The target is a YdhG-like domain-containing protein from Chloroflexota, or possibly one domain of it: MTDKKIFTTIDEYISTFPGEIQAVLEKVRQTIRKAAPEAAETISYGIPTFNLNGKHLVFFAGWKHHLSLHPIPAGDEVFQQELSHYKRAKGTIQFPFDKPIPYDFVEQIVTLLQRESPEKER

The starting design is a helical minibinder of 63 residues: MSMEELRRFAYDLAAEMYRFPKMARKLIRRYEELKNDPSLEMEERQEQILELIGNHAMAFEAQ

A model of the two together, with the target as the first chain:
């Protein structure tokens, strides 16, 4: 059987969700692109992934009742305090769909992941 | 995502973990527990298995 995973895109992934969830996932995608304009989109193990400098920077996934991002950056104490308001599962952070998605916090997460990457030093 | 696809992703990831056999065995053990858990409805089962795969994929990449 031909392995079609080589050609799977985040567009195709998002299209499998209900319409209102598609809009949320698209906005998360665009928020990540804004924070990491040099990152490339891909799919890893069926999950949307952004790669920077040949390494996974962040992935996000939609579930029935929430979306998740992985990994969680270290950040500072202020970031950790804000992070404490959200549910976590083994290195992922969860954002329920029935509450406003904190796109500014998503952007902050991706910004920190870039800063914590060794290839972002100048 | 169908259960057949989820099984394939779990075993493909475990095969990539040949240098980390404890991690691979844990992934498959947890997958089998979720697959066989009679208290889970099918959609809940699928979500938990996909979350398991994603978490292990990221942990493996950190190695």
């Amino acid at each position: 059987m031909t392995d079609k995973k080589i050609f799977t895109t985040i567009d195709e992934y998002i299209s499998t969700f209900p319409g209102e969830i598609q809009a949320v996932l698209e906005k998360v995608r665009q928020t990540i692109r804004k924070a990491a304009p040099e990152a490339a989109e891909t799919i890893s193990y069926g999950i949307p992934t952004f790669n920077l400098n040949g390494k996974h920077l962040v992935f996000f996934a939609g579930w029935k009742h929430h979306l998740s991002l992985h990994p969680i950056p270290a950040g500072d104490e202020v970031f950790q305090q804000e992070l404490s308001h959200y549910k976590r599962a083994k290195g992922t952070i969860q954002f329920p769909f029935d509450k406003p998605i904190p796109y500014d916090f998503v952007e902050q997460i991706v910004t920190l992941l870039q800063r914590e990457s060794p290839e972002k030093e100048r | 995502m169908s259960m057949e696809e989820l099984r394939r992703f779990a075993y493909d990831l475990a095969a990539e973990m040949y240098r980390f056999p404890k991690m691979a065995r844990k992934l498959i053990r947890r997958y089998e527990e979720l697959k066989n858990d009679p208290s889970l409805e099918m959609e809940e089962r699928q979500e938990q298995i996909l979350e398991l795969i994603g978490n292990h994929a990221m942990a493996f990449e950190a190695q």

The site combines strands and loops of the target. The strands contribute Ile47, Lys55, His56, Phe59, Trp63, His66, His70 and Gln94, among others, while the loops include Lys4 to Ile6, Tyr45, Gly46, Lys64, Pro71 and Ala89 to Thr92.

All structures and binding outcomes here come from computation, not experiment. Each variant mutates the baseline, meaning the best binder design so far, and is compared with it. The first baseline is the starting design, which cannot be placed on the target with confidence.

## Variant 1: Arg8Lys

Binder Arg8, in helix 1, has no reliable contacts to assign. What happens when another positive residue takes its place?

Result: Arg8Lys is computed to be about neutral, and the baseline stays. The binder's placement remains uncertain after this conservative swap.

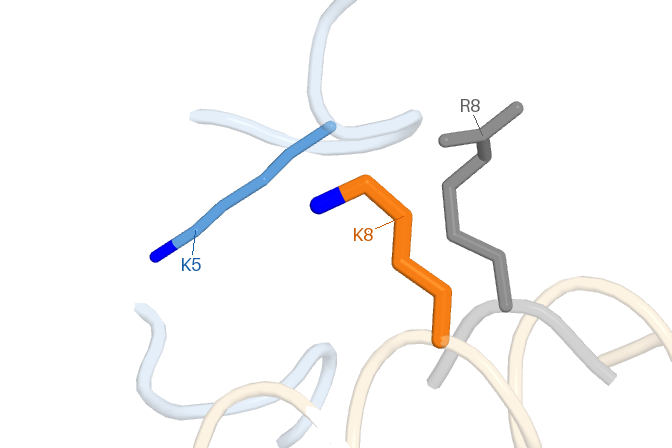
Arg8Lys is shown with target Lys5, with the old side chain gray, the new one orange and target residues blue, as in all the close-ups. In every panel, a dashed line is a polar contact in that particular model; the description keeps to bonds found in a majority of the models.

## Variant 2: Asn55Asp

Binder Asn55 lies in helix 3, its partners also unknown. How does a negative charge of similar shape fare here?

Result: The variant is expected to bind about as well as the baseline and is not kept. No dependable binding mode emerges.

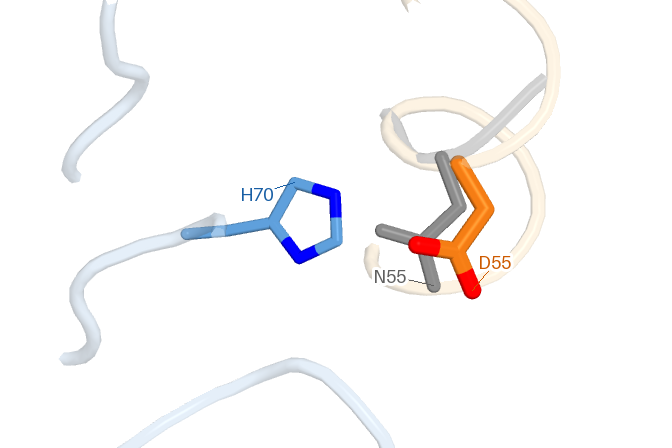
Asn55Asp is shown with target His70, the old binder laid onto the new pose.

## Variant 3: Glu47His

Binder Glu47, also in helix 3, has no established contacts. What follows from trading its carboxylate for an imidazole ring?

Result: This is a poorer predicted binder, so Glu47 stays. The acidic side chain may be useful, but with neither design reliably placed, contacts cannot explain the drop.

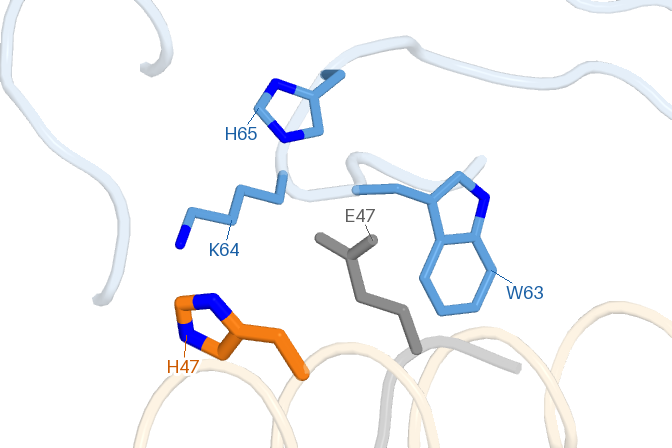
Glu47His is shown with target Trp63, Lys64 and His65.

## Variant 4: Ala57Leu

Binder Ala57 is a small helix 3 residue with no known partner. Does more hydrophobic bulk matter?

Result: Predicted binding hardly changes, and the mutation is dropped. The larger side chain does not settle the binder's position.

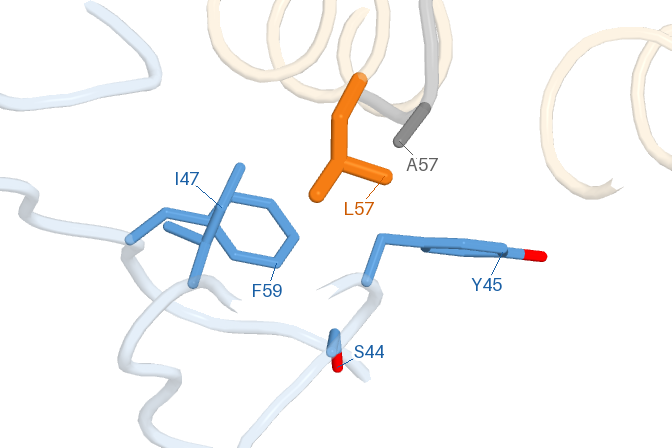
Ala57Leu is shown with target Ser44, Tyr45, Ile47 and Phe59.

## Variant 5: Phe9Leu

The contacts of binder Phe9, in helix 1, are likewise undefined. What does replacing its ring with a branched aliphatic group do?

Result: The swap is computed to be roughly neutral, leaving the baseline in place. Both poses are uncertain, so this says little about what the ring would do in a formed interface.

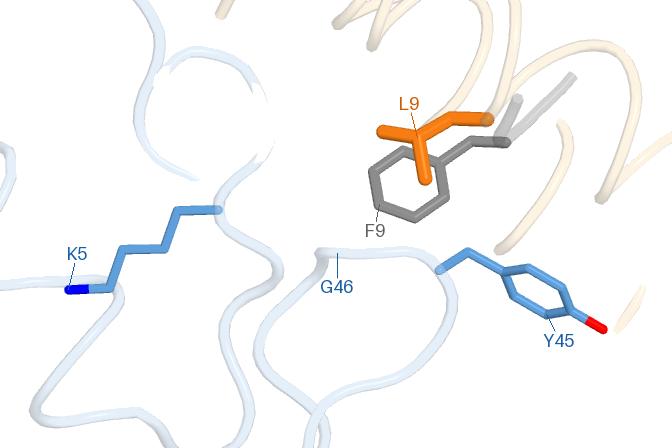
Phe9Leu is shown with target Lys5, Tyr45 and Gly46.

## Variant 6: Glu61Gln

Binder Glu61 sits near the end of helix 3, without assignable contacts. What is the effect of removing its charge while keeping its length?

Result: The variant is expected to be a much stronger binder and becomes the baseline. It adopts a confident pose, in which Gln61 rests against target Lys55 and His56 and hydrogen bonds to the His56 backbone. An amide can donate a hydrogen bond as well as accept one, whereas a carboxylate only accepts, which may be why glutamine anchors this end of the helix.

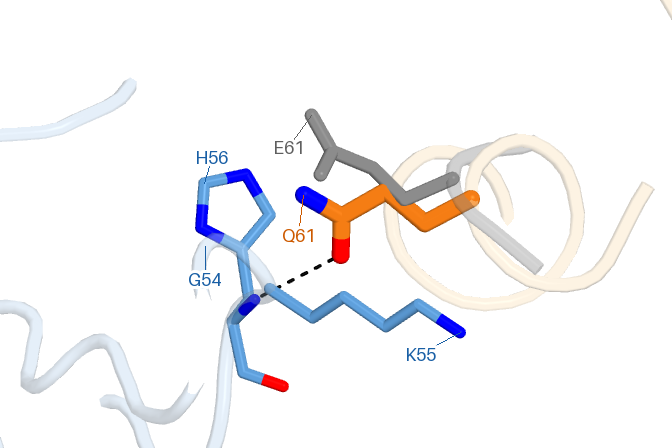
Glu61Gln is shown with target Gly54, Lys55 and His56, the old binder laid onto the new pose.

## Variant 7: Asn55Tyr

Binder Asn55 now brushes target His70 and Pro71. How does a large aromatic residue do beside these rings?

Result: Asn55Tyr is computed to be unfavorable and is set aside. The tyrosine finds no lasting partner, and binder Glu51 loses its packing with target Lys90 and Gly91 and its hydrogen bond to the Gly91 backbone. The bulk probably disturbs how the neighboring helical turn meets that loop.

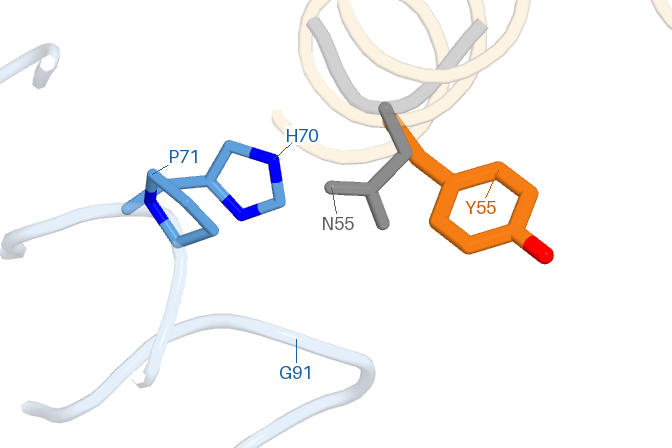
Asn55Tyr is shown with target His70, Pro71 and Gly91.

## Variant 8: Glu4Asn and Gln61Asn

Binder Glu4, in helix 1, makes no consistent target contact, while Gln61 lies against target Lys55 and His56 and bonds to the latter's backbone. What if both become asparagine?

Result: The pair gives a far poorer predicted binder and is discarded. The pose becomes uncertain again. Asparagine is one methylene shorter than glutamine and may not reach the target backbone from position 61, though the two mutations are not tested separately.

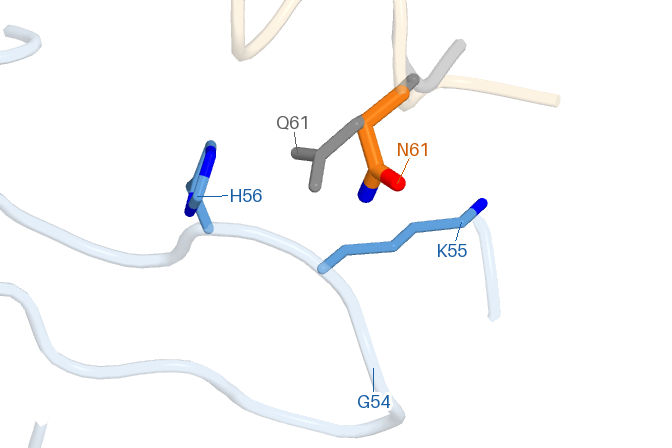
Gln61Asn is shown with target Gly54, Lys55 and His56, the variant laid onto the earlier design's pose.

## Variant 9: Glu43Gly

Early in helix 3, binder Glu43 packs against target Trp63 and Lys64 and hydrogen bonds to the Lys64 backbone. What does removing its side chain do?

Result: A much weaker binder is expected, and Glu43 is retained. The variant cannot be placed reliably. Losing the hydrogen bond and a negative charge near a lysine is a likely cause, and glycine may also loosen the helix.

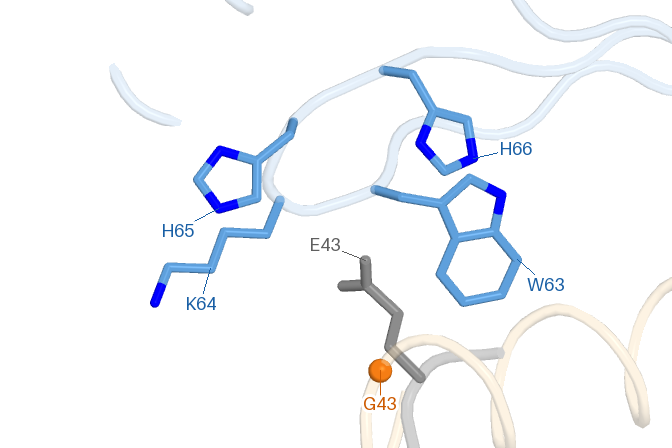
Glu43Gly is shown with target Trp63, Lys64, His65 and His66.

## Variant 10: Glu5Gln and Glu51Ser

Binder Glu5, in helix 1, grazes target Lys4 and Ile6. Binder Glu51, in helix 3, lies along target Lys90 to Thr92, bonding to the Gly91 and Thr92 backbones and the Thr92 side chain. How does a design lacking both acids compare?

Result: It is a better predicted binder, and both mutations enter the baseline. Gln5 only skims target Lys4 to Ile6. Ser51 nestles against target His70 and Thr92 and hydrogen bonds to the Lys90 backbone. A small polar residue may let the helix sit more comfortably by this loop, despite the bonds given up, but neither mutation can be credited alone.

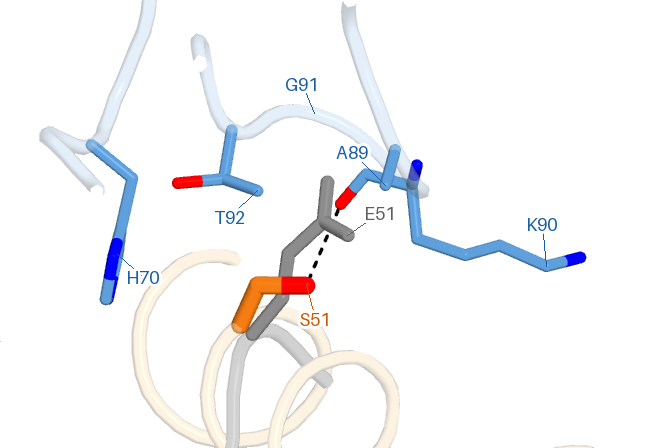
Glu51Ser is shown with target His70 and Ala89 to Thr92.

## Variant 11: Phe9Leu

In the current baseline, binder Phe9 lies against target Tyr45 and Gly46. What does leucine do in this setting?

Result: This time the mutation is computed to be strongly unfavorable, and Phe9 stays. Leucine still meets target Tyr45 but no longer Gly46, while binder Ser51 trades packing on target Thr92 for a hydrogen bond. A flat ring probably covers the exposed backbone at glycine better. A swap that looks neutral without a defined interface can thus matter once one forms.

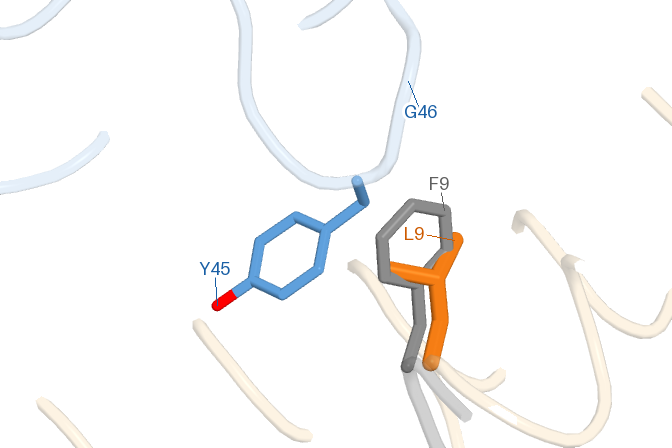
Phe9Leu is shown with target Tyr45 and Gly46.

## Variant 12: Arg8Gln and Glu47Gln

Binder Arg8 has no regular target partner. Binder Glu47 packs against target Trp63 and His66 and hydrogen bonds to His66 and Gln94. What comes of neutralizing both?

Result: The variant is expected to be a far weaker binder and is not adopted. Gln47 keeps the packing and the His66 bond but loses the Gln94 bond, and Gln8 just reaches target Met1 and Thr2. Binder Gln5 gains packing on target Ile6, and Ser51 shifts its packing from target Thr92 to Lys90. A carboxylate may bridge His66 and Gln94 best, consistent with Glu47His, although Arg8Gln could contribute.

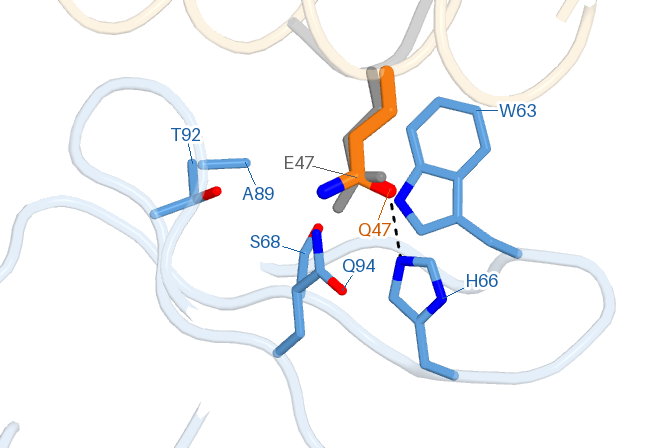
Glu47Gln is shown with target Trp63, His66, Ser68, Ala89, Thr92 and Gln94.

## Variant 13: Glu43Met

Binder Glu43 still contacts target Trp63 and Lys64 and bonds to the Lys64 backbone. How does a nonpolar chain of similar length compare?

Result: Methionine makes a much poorer predicted binder and is rejected. It packs against both target residues but lacks the hydrogen bond, and binder Ser51 stops packing against target Thr92. Filling the space seems insufficient without the carboxylate.

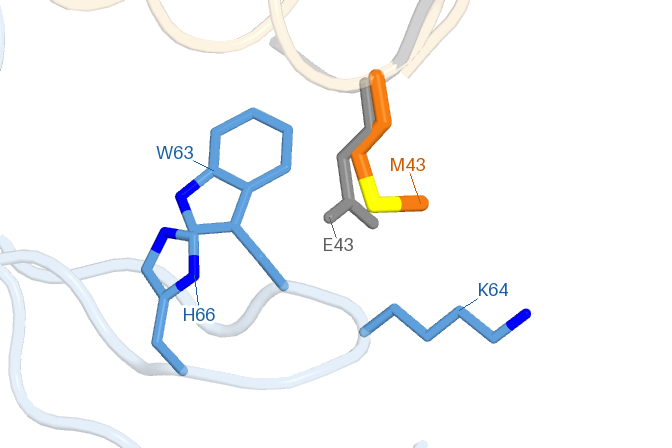
Glu43Met is shown with target Trp63, Lys64 and His66.

## Variant 14: Glu43Arg

Arginine is long and polar, like the binder's Glu43, but oppositely charged. How does it fare against target Trp63 and Lys64?

Result: The reversal is computed to be highly unfavorable, so the baseline holds. No trustworthy pose remains. Arginine cannot accept a hydrogen bond as glutamate does, and target Lys64 may repel it.

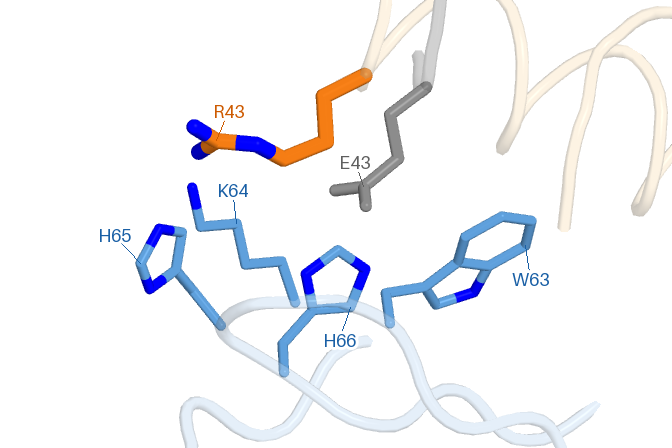
Glu43Arg is shown with target Trp63, Lys64, His65 and His66.

## Variant 15: Glu43Leu

Leucine favors helices and often packs well with aromatic rings. What happens when it replaces binder Glu43 beside target Trp63 and Lys64?

Result: A much weaker binder is expected, and glutamate stays. Leu43 contacts only target Trp63, and binder Ser51 loses its packing with target Thr92. New helix 1 contacts do not compensate: binder Arg8 meets target Ile6, while binder Leu13 packs against target Tyr45 and Glu16 bonds to it. Every replacement at position 43 lacks the carboxylate, the likeliest common cause.

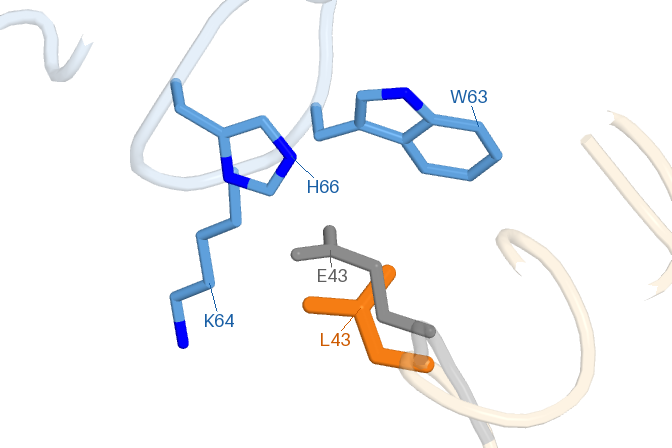
Glu43Leu is shown with target Trp63, Lys64 and His66.

## Variant 16: Glu4Trp

Binder Glu4 has no persistent contact with the target. What does the largest side chain do here?

Result: Glu4Trp is computed to be about neutral and is not carried forward. Tryptophan also stays clear of the target. This tolerance suggests, without proving, that Gln61Asn drove the loss in variant 8.

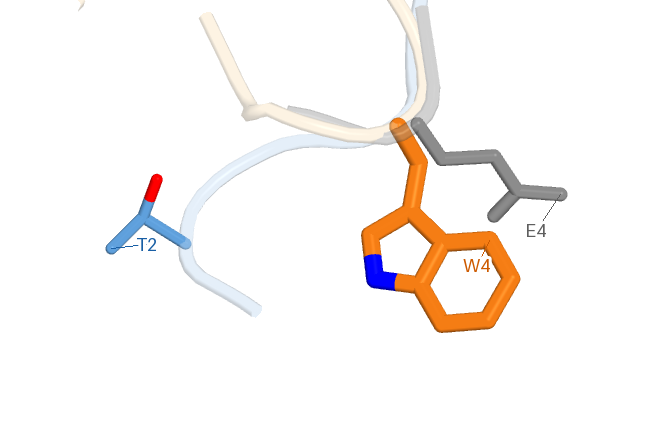
Glu4Trp is shown with target Thr2.

## Variant 17: Ser51Arg

Binder Ser51 sits against target His70 and Thr92 and bonds to the Lys90 backbone. How does a long, positive side chain compare?

Result: The variant is a far poorer predicted binder, so serine remains. Arg51 lies along target Ala89, Lys90 and Thr92 without the hydrogen bond or the His70 contact. Binder Gln46 and Gln48 also lose their packing with target Trp63 and Lys90, respectively. Bulk and positive charge beside that lysine probably displace the helix.

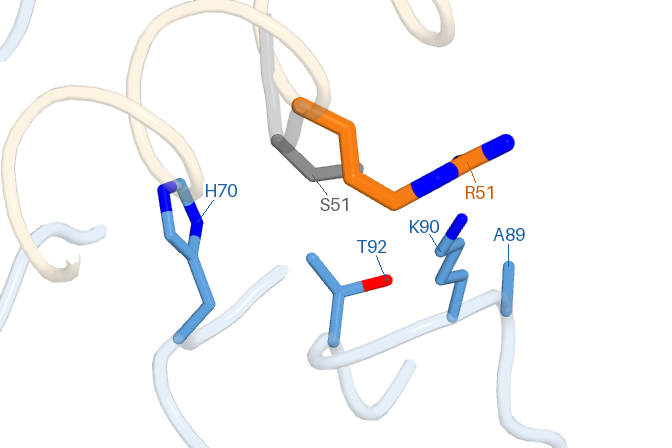
Ser51Arg is shown with target His70, Ala89, Lys90 and Thr92.

## Variant 18: Gly54Leu

Binder Gly54, in helix 3, makes only glancing contact with target Phe59 and His70. What does adding a hydrophobic side chain do?

Result: Gly54Leu is expected to be a much stronger binder and becomes the baseline. Leucine packs among target Tyr45, Phe59 and His70. Binder Asn55 gains a hydrogen bond to target His70, and Ser51 now bonds to target Thr92, giving up its packing there and its Lys90 backbone bond. Leucine likely fills an aromatic hollow that glycine leaves empty, and may also steady the helix.

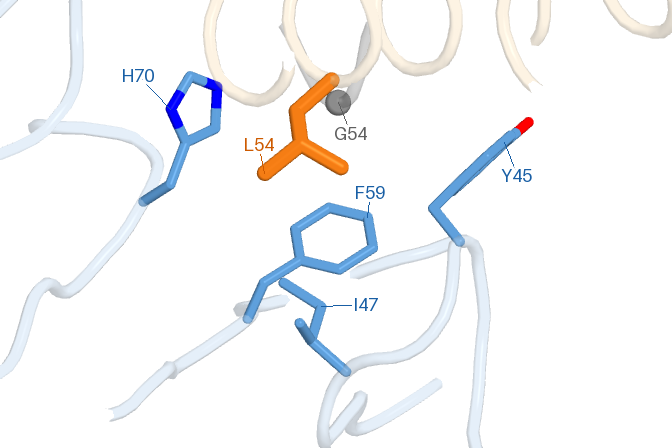
Gly54Leu is shown with target Tyr45, Ile47, Phe59 and His70.

## Variant 19: Gln5Tyr and Ala57Val

Binder Gln5 lightly touches target Lys4 to Ile6, and binder Ala57 rests on target Tyr45. What follows from enlarging both?

Result: The pair is computed to be roughly neutral and is not kept. Tyr5 packs against target Ile6, and Val57 adds target His56 to its Tyr45 contact. However, binder Glu47 and Met58 lose packing with target Gln94 and Phe59, respectively, so gains and losses may cancel.

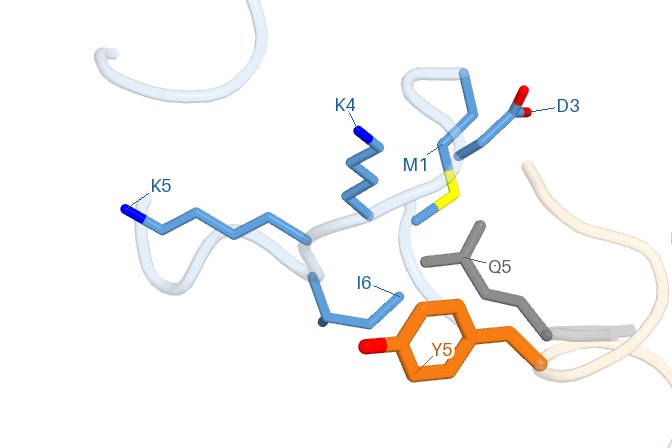
Gln5Tyr is shown with target Met1 and Asp3 to Ile6.

Variant 18 is the best design overall. It carries Glu5Gln, Glu51Ser, Gly54Leu and Glu61Gln, has a confidently modelled interface, and is a far better predicted binder than the starting design: MSMEQLRRFAYDLAAEMYRFPKMARKLIRRYEELKNDPSLEMEERQEQILSLILNHAMAFQAQ

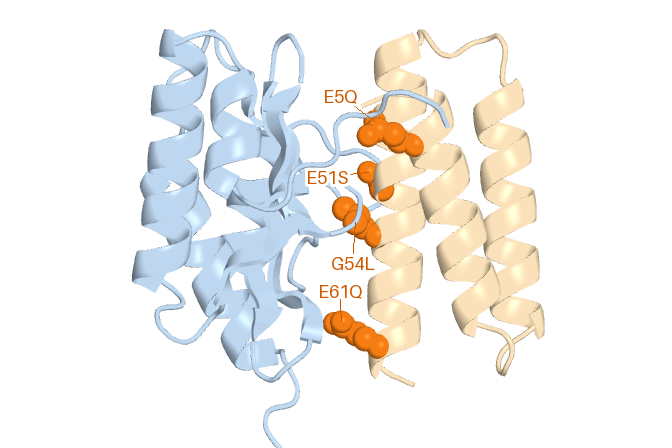
The final complex is shown with the target pale blue, the binder pale orange and the side chains that differ from the start as orange spheres.

For this target, the predictions favor a helix with a hydrophobic middle and polar anchors at both ends. In the middle, binder Leu54 fits among target Tyr45, Phe59 and His70. Around it, binder Leu50 meets target Ile47 and Trp63, Ile53 and Ala57 meet target Tyr45, and Met58 meets target Phe59 and Pro71. From helix 1, an aromatic ring at position 9 covers target Tyr45 and Gly46.

At one end of helix 3, the predictions favor glutamate at position 43 for the target's Lys64 backbone and, less certainly, at position 47 for target His66 and Gln94. At the other, they favor glutamine at position 61 for the target's His56 backbone. Compact polar residues suit positions 51 and 55, where serine bonds to target Thr92 and asparagine to target His70 and the Lys90 backbone.

The predictions argue against removing the acid at binder position 43, replacing the ring at 9 with leucine, placing arginine at 51 or tyrosine at 55, and probably shortening the amide at 61. Extra bulk at positions 4, 5 and 57 brings no computed gain in the variants tried, whereas filling the space left by glycine at 54 brings a large one.